The target is a MoaD/ThiS family protein from Planctomycetia.

Target sequence: MINITVEFFGIPRQRTGEAEASVSLGNDQGTLAGLLHQLSRDFIDFGDTCVVDGQLDPLYIANRDGEEFLTDPASTLKDGDRILILSSDAGG

Starting binder: QDFEAFMEENLELLQELAENPEVDIRDVYEFAMQALDEIRARWEAYAPGDETPEESRKRRELFRMIAKAVDPIEQAALAEQ

The two are predicted to dock like this:
């Protein structure tokens, strides 16, 4: 079991109604995809609008506490990670 | 080092633009999104393995500060619809 803190910004924050959420994942679900799946269950509107096929919609991006951007749904997460979900102009 | 300076300059400009009543908040939001995209592009070219622990911590703080500066800009821009 790993515990992840997620910070929401911009539209993701609007869709969850929260600036921050705590998420617990099974050790075998400790990936970006696993996190997004759990967030979609916890915040239905976020899941309906910001997550597509187990990945963030291209308008958004995840970042591990200012260390790196996460795009691969298989990216591994660790207990105590802080994941920022924010709007991105990745289509540029 | 160049990456850190780039982030600091964008943070300062975002804060300045957000406080300027003569600038349309939607224009500030577009600048903020471009700044984040440029940060991401430079990040992909940047090799953080050479950072000292202190440099790494400052980079993470700067990114978090930028994300926090963008949030109220985005909320205000969305409110105008």
């Amino acid at each position: 079991m790993i515990n992840i803190t997620v910070e929401f910004f911009g539209i993701p924050r609007q869709r969850t109604g929260e600036a921050e959420a705590s998420v617990s994942l099974g050790n075998d679900q400790g990936t970006l995809a696993g996190l997004l799946h759990q967030l979609s269950r916890d915040f239905i509107d976020f899941g309906d609008t910001c997550v597509v096929d187990g990945q963030l919609d291209p308008l958004y991006i995840a970042n591990r506490d200012g260390e790196e951007f996460l795009t691969d749904p298989a990216s591994t997460l660790k207990d105590g990670d802080r994941i920022l979900i924010l709007s991105s102009d990745a289509g540029g | 080092q160049d990456f850190e300076a780039f982030m600091e300059e964008n943070l300062e400009l975002l804060q300045e633009l957000a406080e300027n009543p003569e600038v349309d908040i939607r224009d500030v939001y577009e600048f903020a999104m471009q700044a984040l995209d440029e940060i991401r592009a430079r990040w992909e070219a940047y090799a953080p393995g050479d950072e000292t622990p202190e440099e790494s911590r400052k980079r993470r703080e700067l990114f978090r500060m930028i994300a926090k500066a963008v949030d109220p800009i985005e909320q205000a821009a969305l409110a105008e619809q």

All structures and binding changes here are computed predictions, not measurements.

Round 1. On the binder's third helix, Arg64 forms salt bridges with target Glu7 and Asp65 near the like-charged Arg82, and Gln75 hydrogen-bonds to the target's Gly10 backbone. What do R64F and Q75Y do?

Prediction: The variant binds worse, with no reliable pose. Aromatic rings may suit these polar sites poorly.

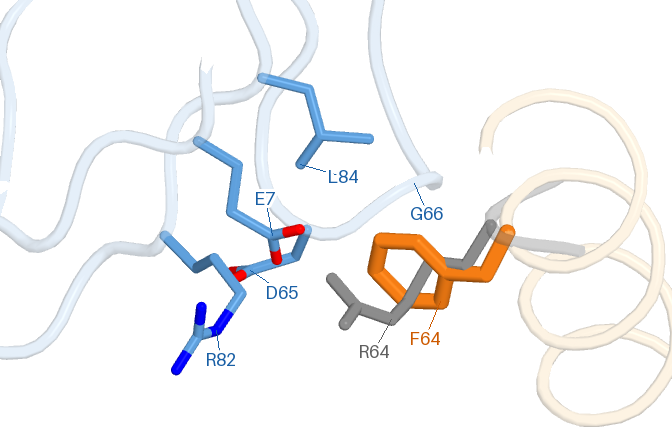
R64F near target Glu7, Asp65 and Arg82, with the old side chain gray, the new orange and the target blue. Only one of the repeated predictions is pictured each time, with dashes for its possible hydrogen bonds; some don't hold up in repeat predictions, and the text doesn't count them.

Round 2. Binder Arg40, on the second helix, lies against target Ile61 and Phe69. Binder Phe63 rests on target Asn63, Gly66, Phe69, Leu84 and Leu86. How do R40I and F63Q fare?

Prediction: They are strongly deleterious, leaving the placement uncertain. Polar glutamine probably suits this largely nonpolar patch poorly, though R40I may contribute.

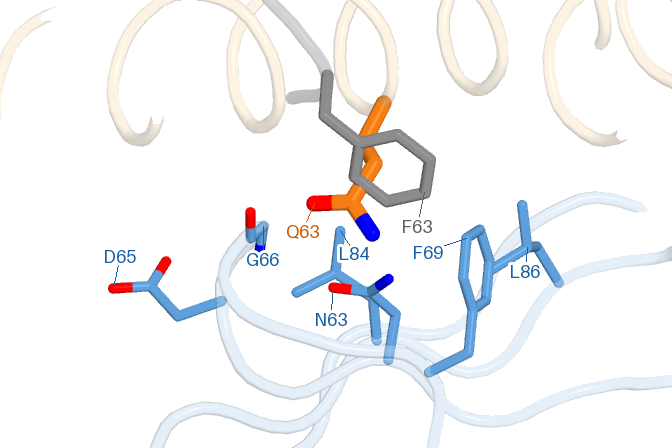
F63Q overlaid on the parent's pose, near target Phe69, Leu84 and Leu86.

Round 3. Binder Asp71 touches target Phe9, pairs with Arg13 and, like Gln75, hydrogen-bonds to the Gly10 backbone. What follows from D71N and Q75L?

Prediction: Binding is far worse, and no dependable pose emerges. Asparagine lacks the charge and leucine the hydrogen-bonding group; either could matter.

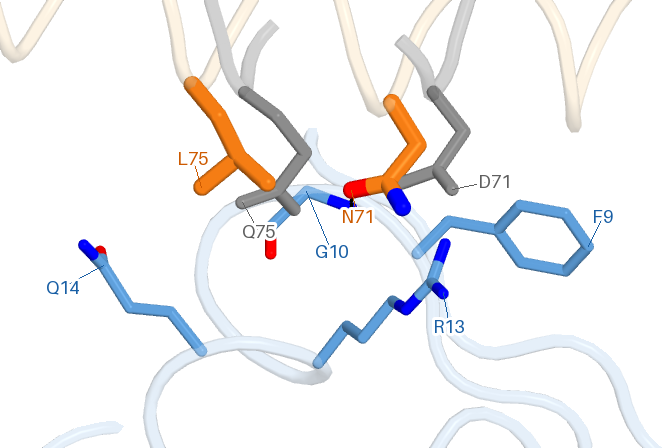
D71N and Q75L near target Gly10 and Arg13.

Round 4. Binder Lys68 grazes target Phe9. Binder Glu74 contacts target Gly10 and hydrogen-bonds to Ser87 and the Ile11 backbone. What about K68R with E74S?

Prediction: The pair is deleterious. Arg68 settles against Phe9, but Ser74 keeps no lasting contact, probably because it is too short.

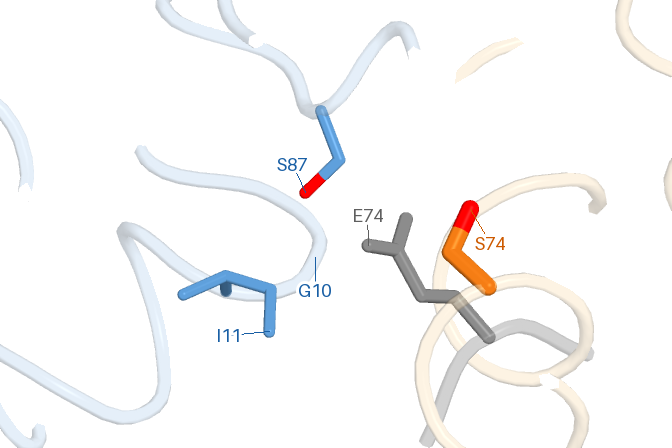
E74S near target Gly10, Ile11 and Ser87.

Round 5. Binder Phe63 covers the target's Phe69 patch, and Asp71 pairs with target Arg13. How do F63V and D71E change binding?

Prediction: It becomes much worse, with no trustworthy pose. Valine may underfill the patch, or the longer acid may misplace its charge.

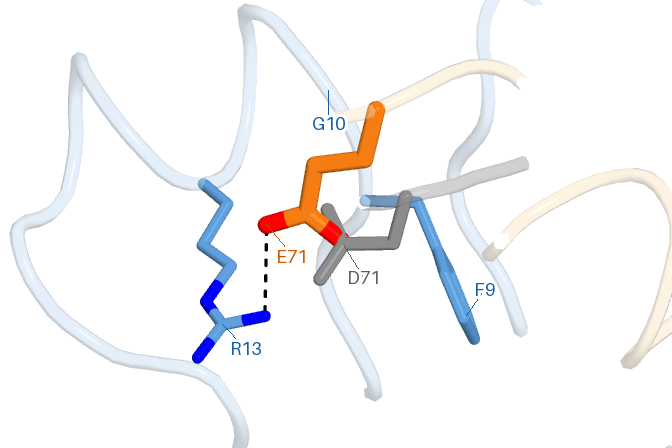
D71E near target Phe9, Gly10 and Arg13.

Round 6. Binder Leu36 touches target Leu86, and Arg40 touches target Ile61 and Phe69. What happens with L36K and R40K?

Prediction: The effect is strongly deleterious, and the pose is unresolved. A new charge against Leu86 is a plausible cause, though not an isolated one.

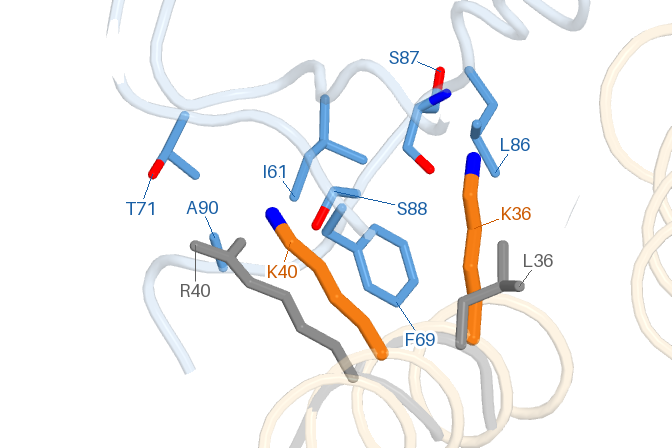
L36K and R40K overlaid on the parent's pose, near target Ile61, Phe69 and Leu86.

Round 7. Binder Arg59 hydrogen-bonds to the backbone of target Gly66 and Glu67, while Arg64 pairs with target Glu7 and Asp65. How do R59A and R64I fare?

Prediction: The variant binds far worse and cannot be placed reliably. Both replacements remove positive charge facing an acidic loop, which likely hurts.

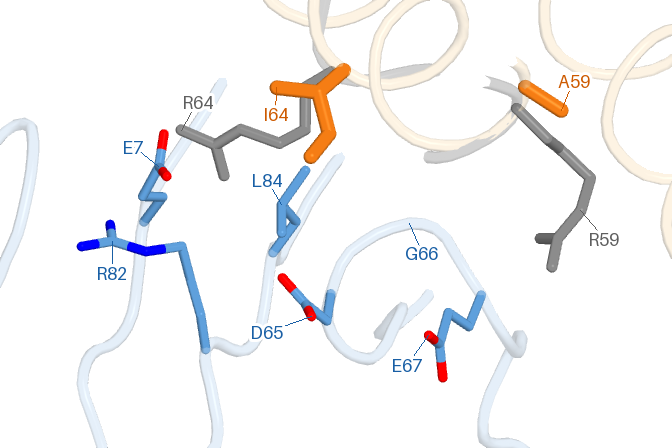
R59A and R64I near target Glu7, Asp65 and Glu67.

Round 8. Binder Phe63 lies on target Phe69, Leu84 and Leu86. What does F63D do alone?

Prediction: It is strongly deleterious, with no credible pose. Burying a small acid against nonpolar side chains is presumably costly.

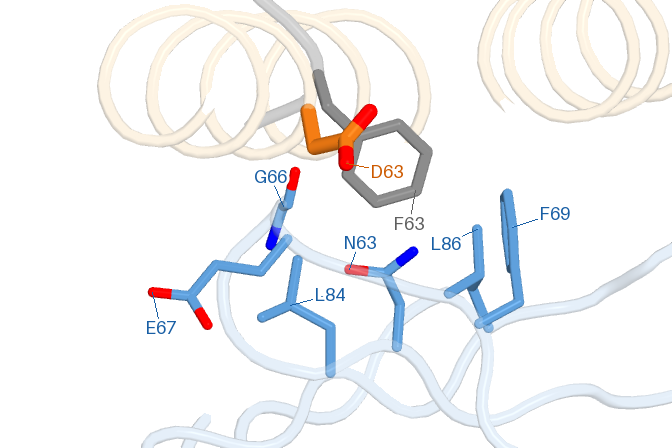
F63D overlaid on the parent's pose, near target Phe69, Leu84 and Leu86.

Round 9. Binder Arg59 bonds to the target backbone at Gly66 and Glu67, and Lys68 brushes target Phe9. What comes of R59Y and K68E?

Prediction: Binding is much worse and the placement doubtful. Losing arginine's hydrogen bonds may be responsible, as may the charge reversal.

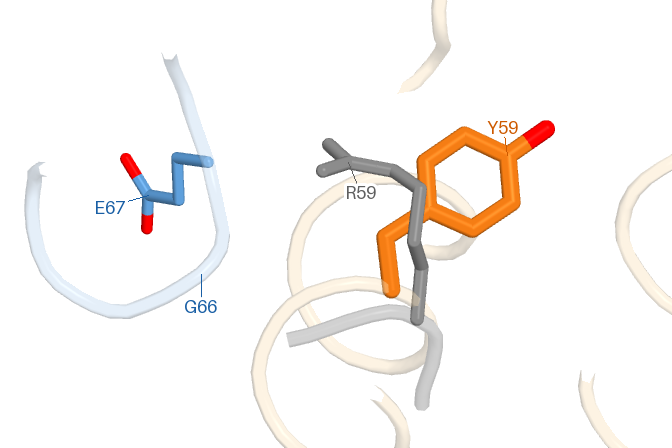
R59Y near target Gly66 and Glu67.

Round 10. Binder Arg64 sits among target Glu7, Asp65 and Arg82. What is the effect of R64K?

Prediction: It is beneficial, and the variant becomes the parent. Lys64 keeps the Asp65 salt bridge, gives up Glu7 and no longer crowds Arg82. Unlike phenylalanine or isoleucine, lysine retains the charge, and it may ease repulsion.

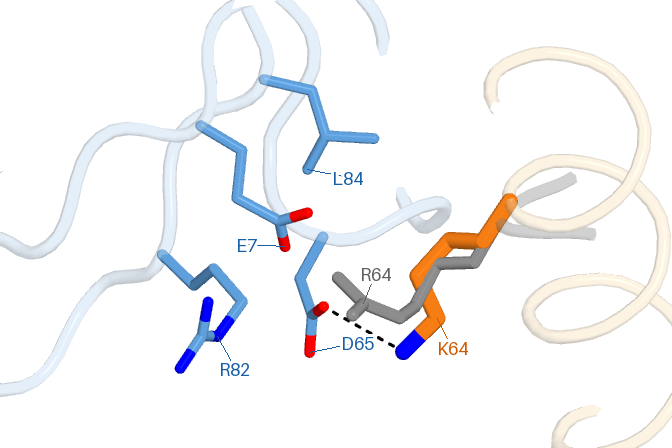
R64K near target Glu7, Asp65 and Arg82.

Round 11. In this parent, binder Phe63 contacts target Asn63, Gly66, Phe69 and Leu86. How does F63M fare?

Prediction: It binds far worse, without a convincing pose. Methionine is nonpolar too, so the site appears to need the ring's size and flat shape.

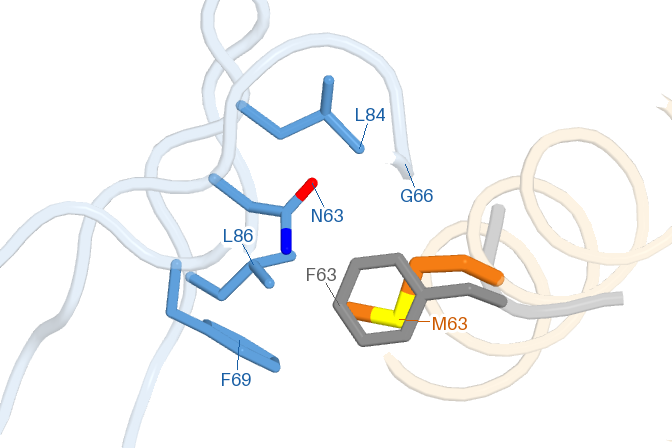
F63M near target Asn63, Phe69 and Leu86.

Round 12. Binder Tyr29 just reaches target Ser87, and binder Ala67 touches target Phe9. What do Y29F and A67V do?

Prediction: The pair binds better and is carried forward. Phe29 makes no lasting contact, while Val67 touches both Phe9 and target Leu86. Binder Leu36 and Phe63 lose Leu86, and Glu74 loses its Ile11 bond. Valine may fill the nonpolar space better, but its effect is not isolated.

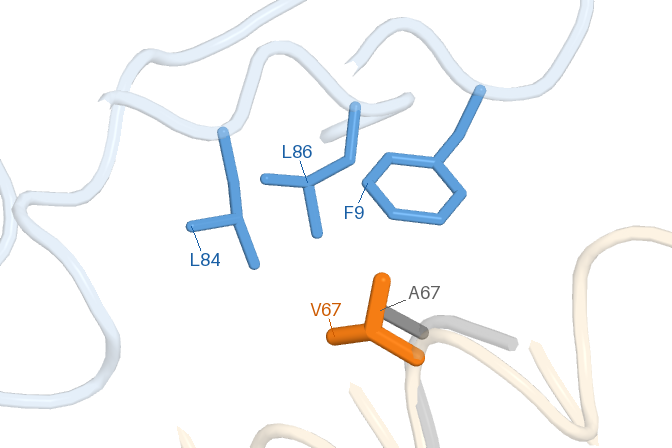
A67V near target Phe9, Leu84 and Leu86.

Round 13. Binder Gln34 has no regular target partner, and Leu78 skims target Ile11 and Gln14. What about Q34R with L78I?

Prediction: The change is neutral, so the parent stays. Ile78 sits more firmly on both residues and Arg34 grazes target Asp89, but these edge contacts seem to add little.

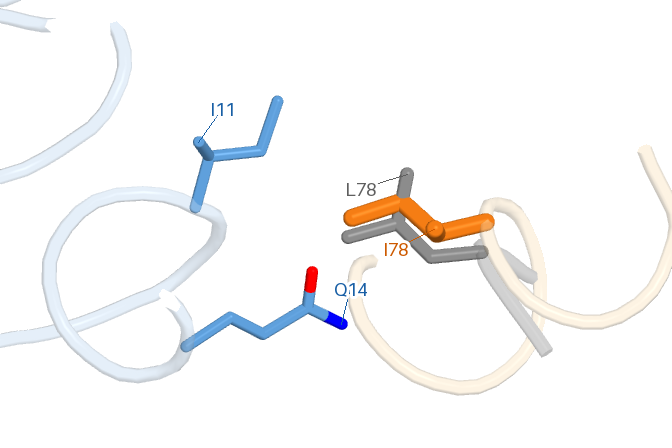
L78I near target Ile11 and Gln14.

Round 14. Binder Glu12, on the first helix, makes no steady target contact. Arg40 touches target Ile61 and Phe69, and Trp43 spans target Gly66 through Phe69. How do E12R, R40Q and W43M fare?

Prediction: Together they are beneficial, giving a new parent. Arg12 stays off the interface, Gln40 retains Phe69, and Met43 touches target Glu68 and Phe69. Smaller side chains may fit more easily, but the reduced contacts do not explain the gain.

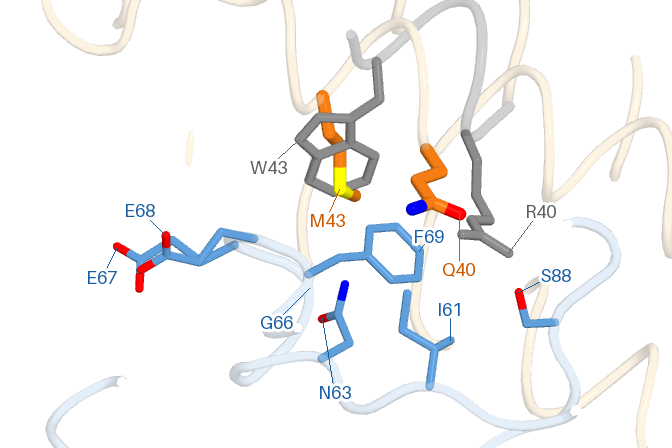
R40Q and W43M near target Ile61, Glu68 and Phe69.

Round 15. Binder Glu74 contacts target Gly10 and hydrogen-bonds to Ser87. What does E74D do?

Prediction: It binds far worse. Asp74 keeps both contacts, and binder Arg60 even gains a salt bridge to target Asp65, so contacts do not account for the loss. As with serine, shorter reach may matter.

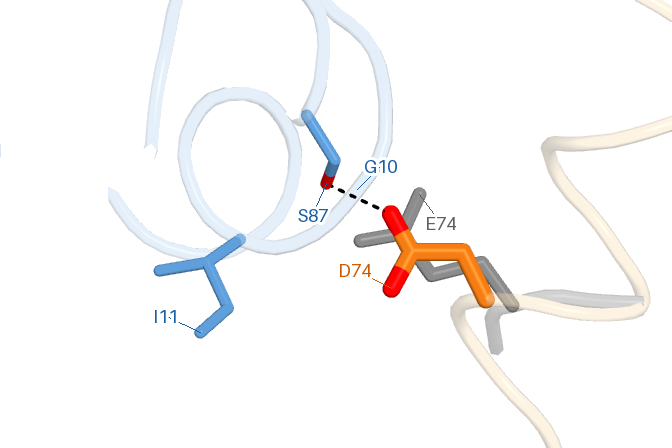
E74D near target Gly10, Ile11 and Ser87.

Round 16. Binder Met43 lies on target Glu68 and Phe69, and Arg60 on target Gly66 and Glu67. What follows from M43Y and R60L?

Prediction: The pair is strongly deleterious. Tyr43 adds target Glu67, and Leu60 shifts to target Asp65 and Gly66. Binder Lys64 loses its Asp65 salt bridge and Asp71 its Gly10 bond, suggesting that added bulk or lost charge unsettles the third helix.

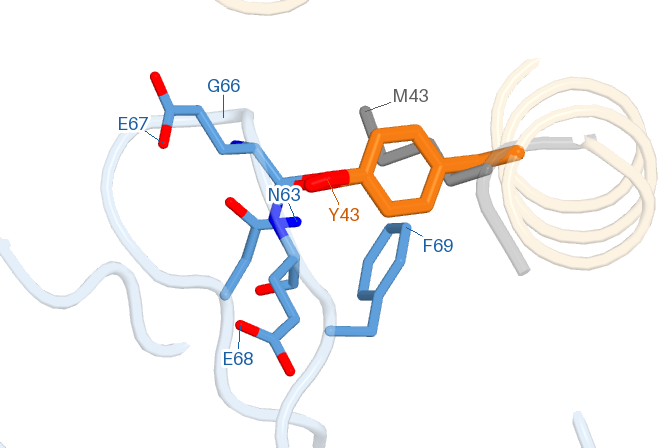
M43Y near target Glu67, Glu68 and Phe69.

Round 17. Neither binder Ala47, in a loop, nor Met65, on the third helix, steadily touches the target. How do A47D and M65R fare?

Prediction: The variant binds better and is kept. Neither new residue contacts the target, but binder Arg59 trades its Gly66 bond for a salt bridge with target Glu67, and Arg60 pairs with target Asp65 and Glu67. The benefit is probably indirect.

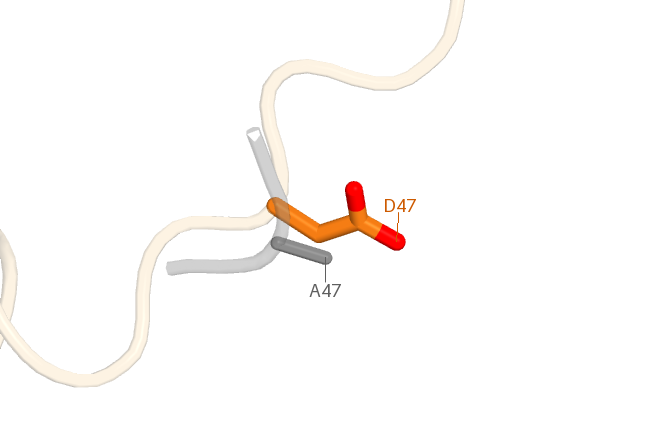
A47D, with no target residue close enough to draw.

The best design carries E12R, Y29F, R40Q, W43M, A47D, R64K, M65R and A67V. It is predicted to bind far better than the start, with a confidently modelled interface.

Final binder: QDFEAFMEENLRLLQELAENPEVDIRDVFEFAMQALDEIQARMEAYDPGDETPEESRKRRELFKRIVKAVDPIEQAALAEQ

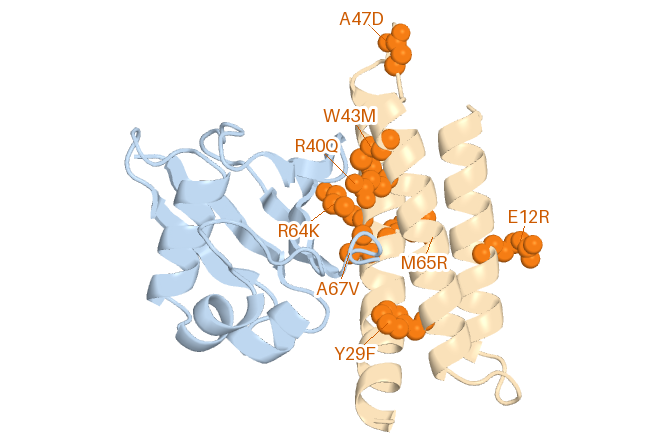
The final complex, target pale blue and binder pale orange, with changed side chains as orange spheres.

The predictions favor a nonpolar center on the binder's third helix: phenylalanine at 63 against target Phe69, and valine at 67 against target Phe9, Leu84 and Leu86. Beside it, they favor positive binder residues (Arg59, Arg60 and Lys64) facing target Asp65 and Glu67. Farther along, the best design keeps Asp71 for target Arg13 and Gly10, Glu74 for Ser87, and Gln75 for Gly10 and Gln14. Gln40 and Met43 on the second helix cover target Phe69.

The clearest things to avoid are replacing binder Phe63, even with methionine, and shortening Glu74. With less certainty, since those replacements came in pairs, the predictions also disfavor altering Asp71 or Gln75, putting a charge at 36, or removing positive charge opposite the target's acidic loop.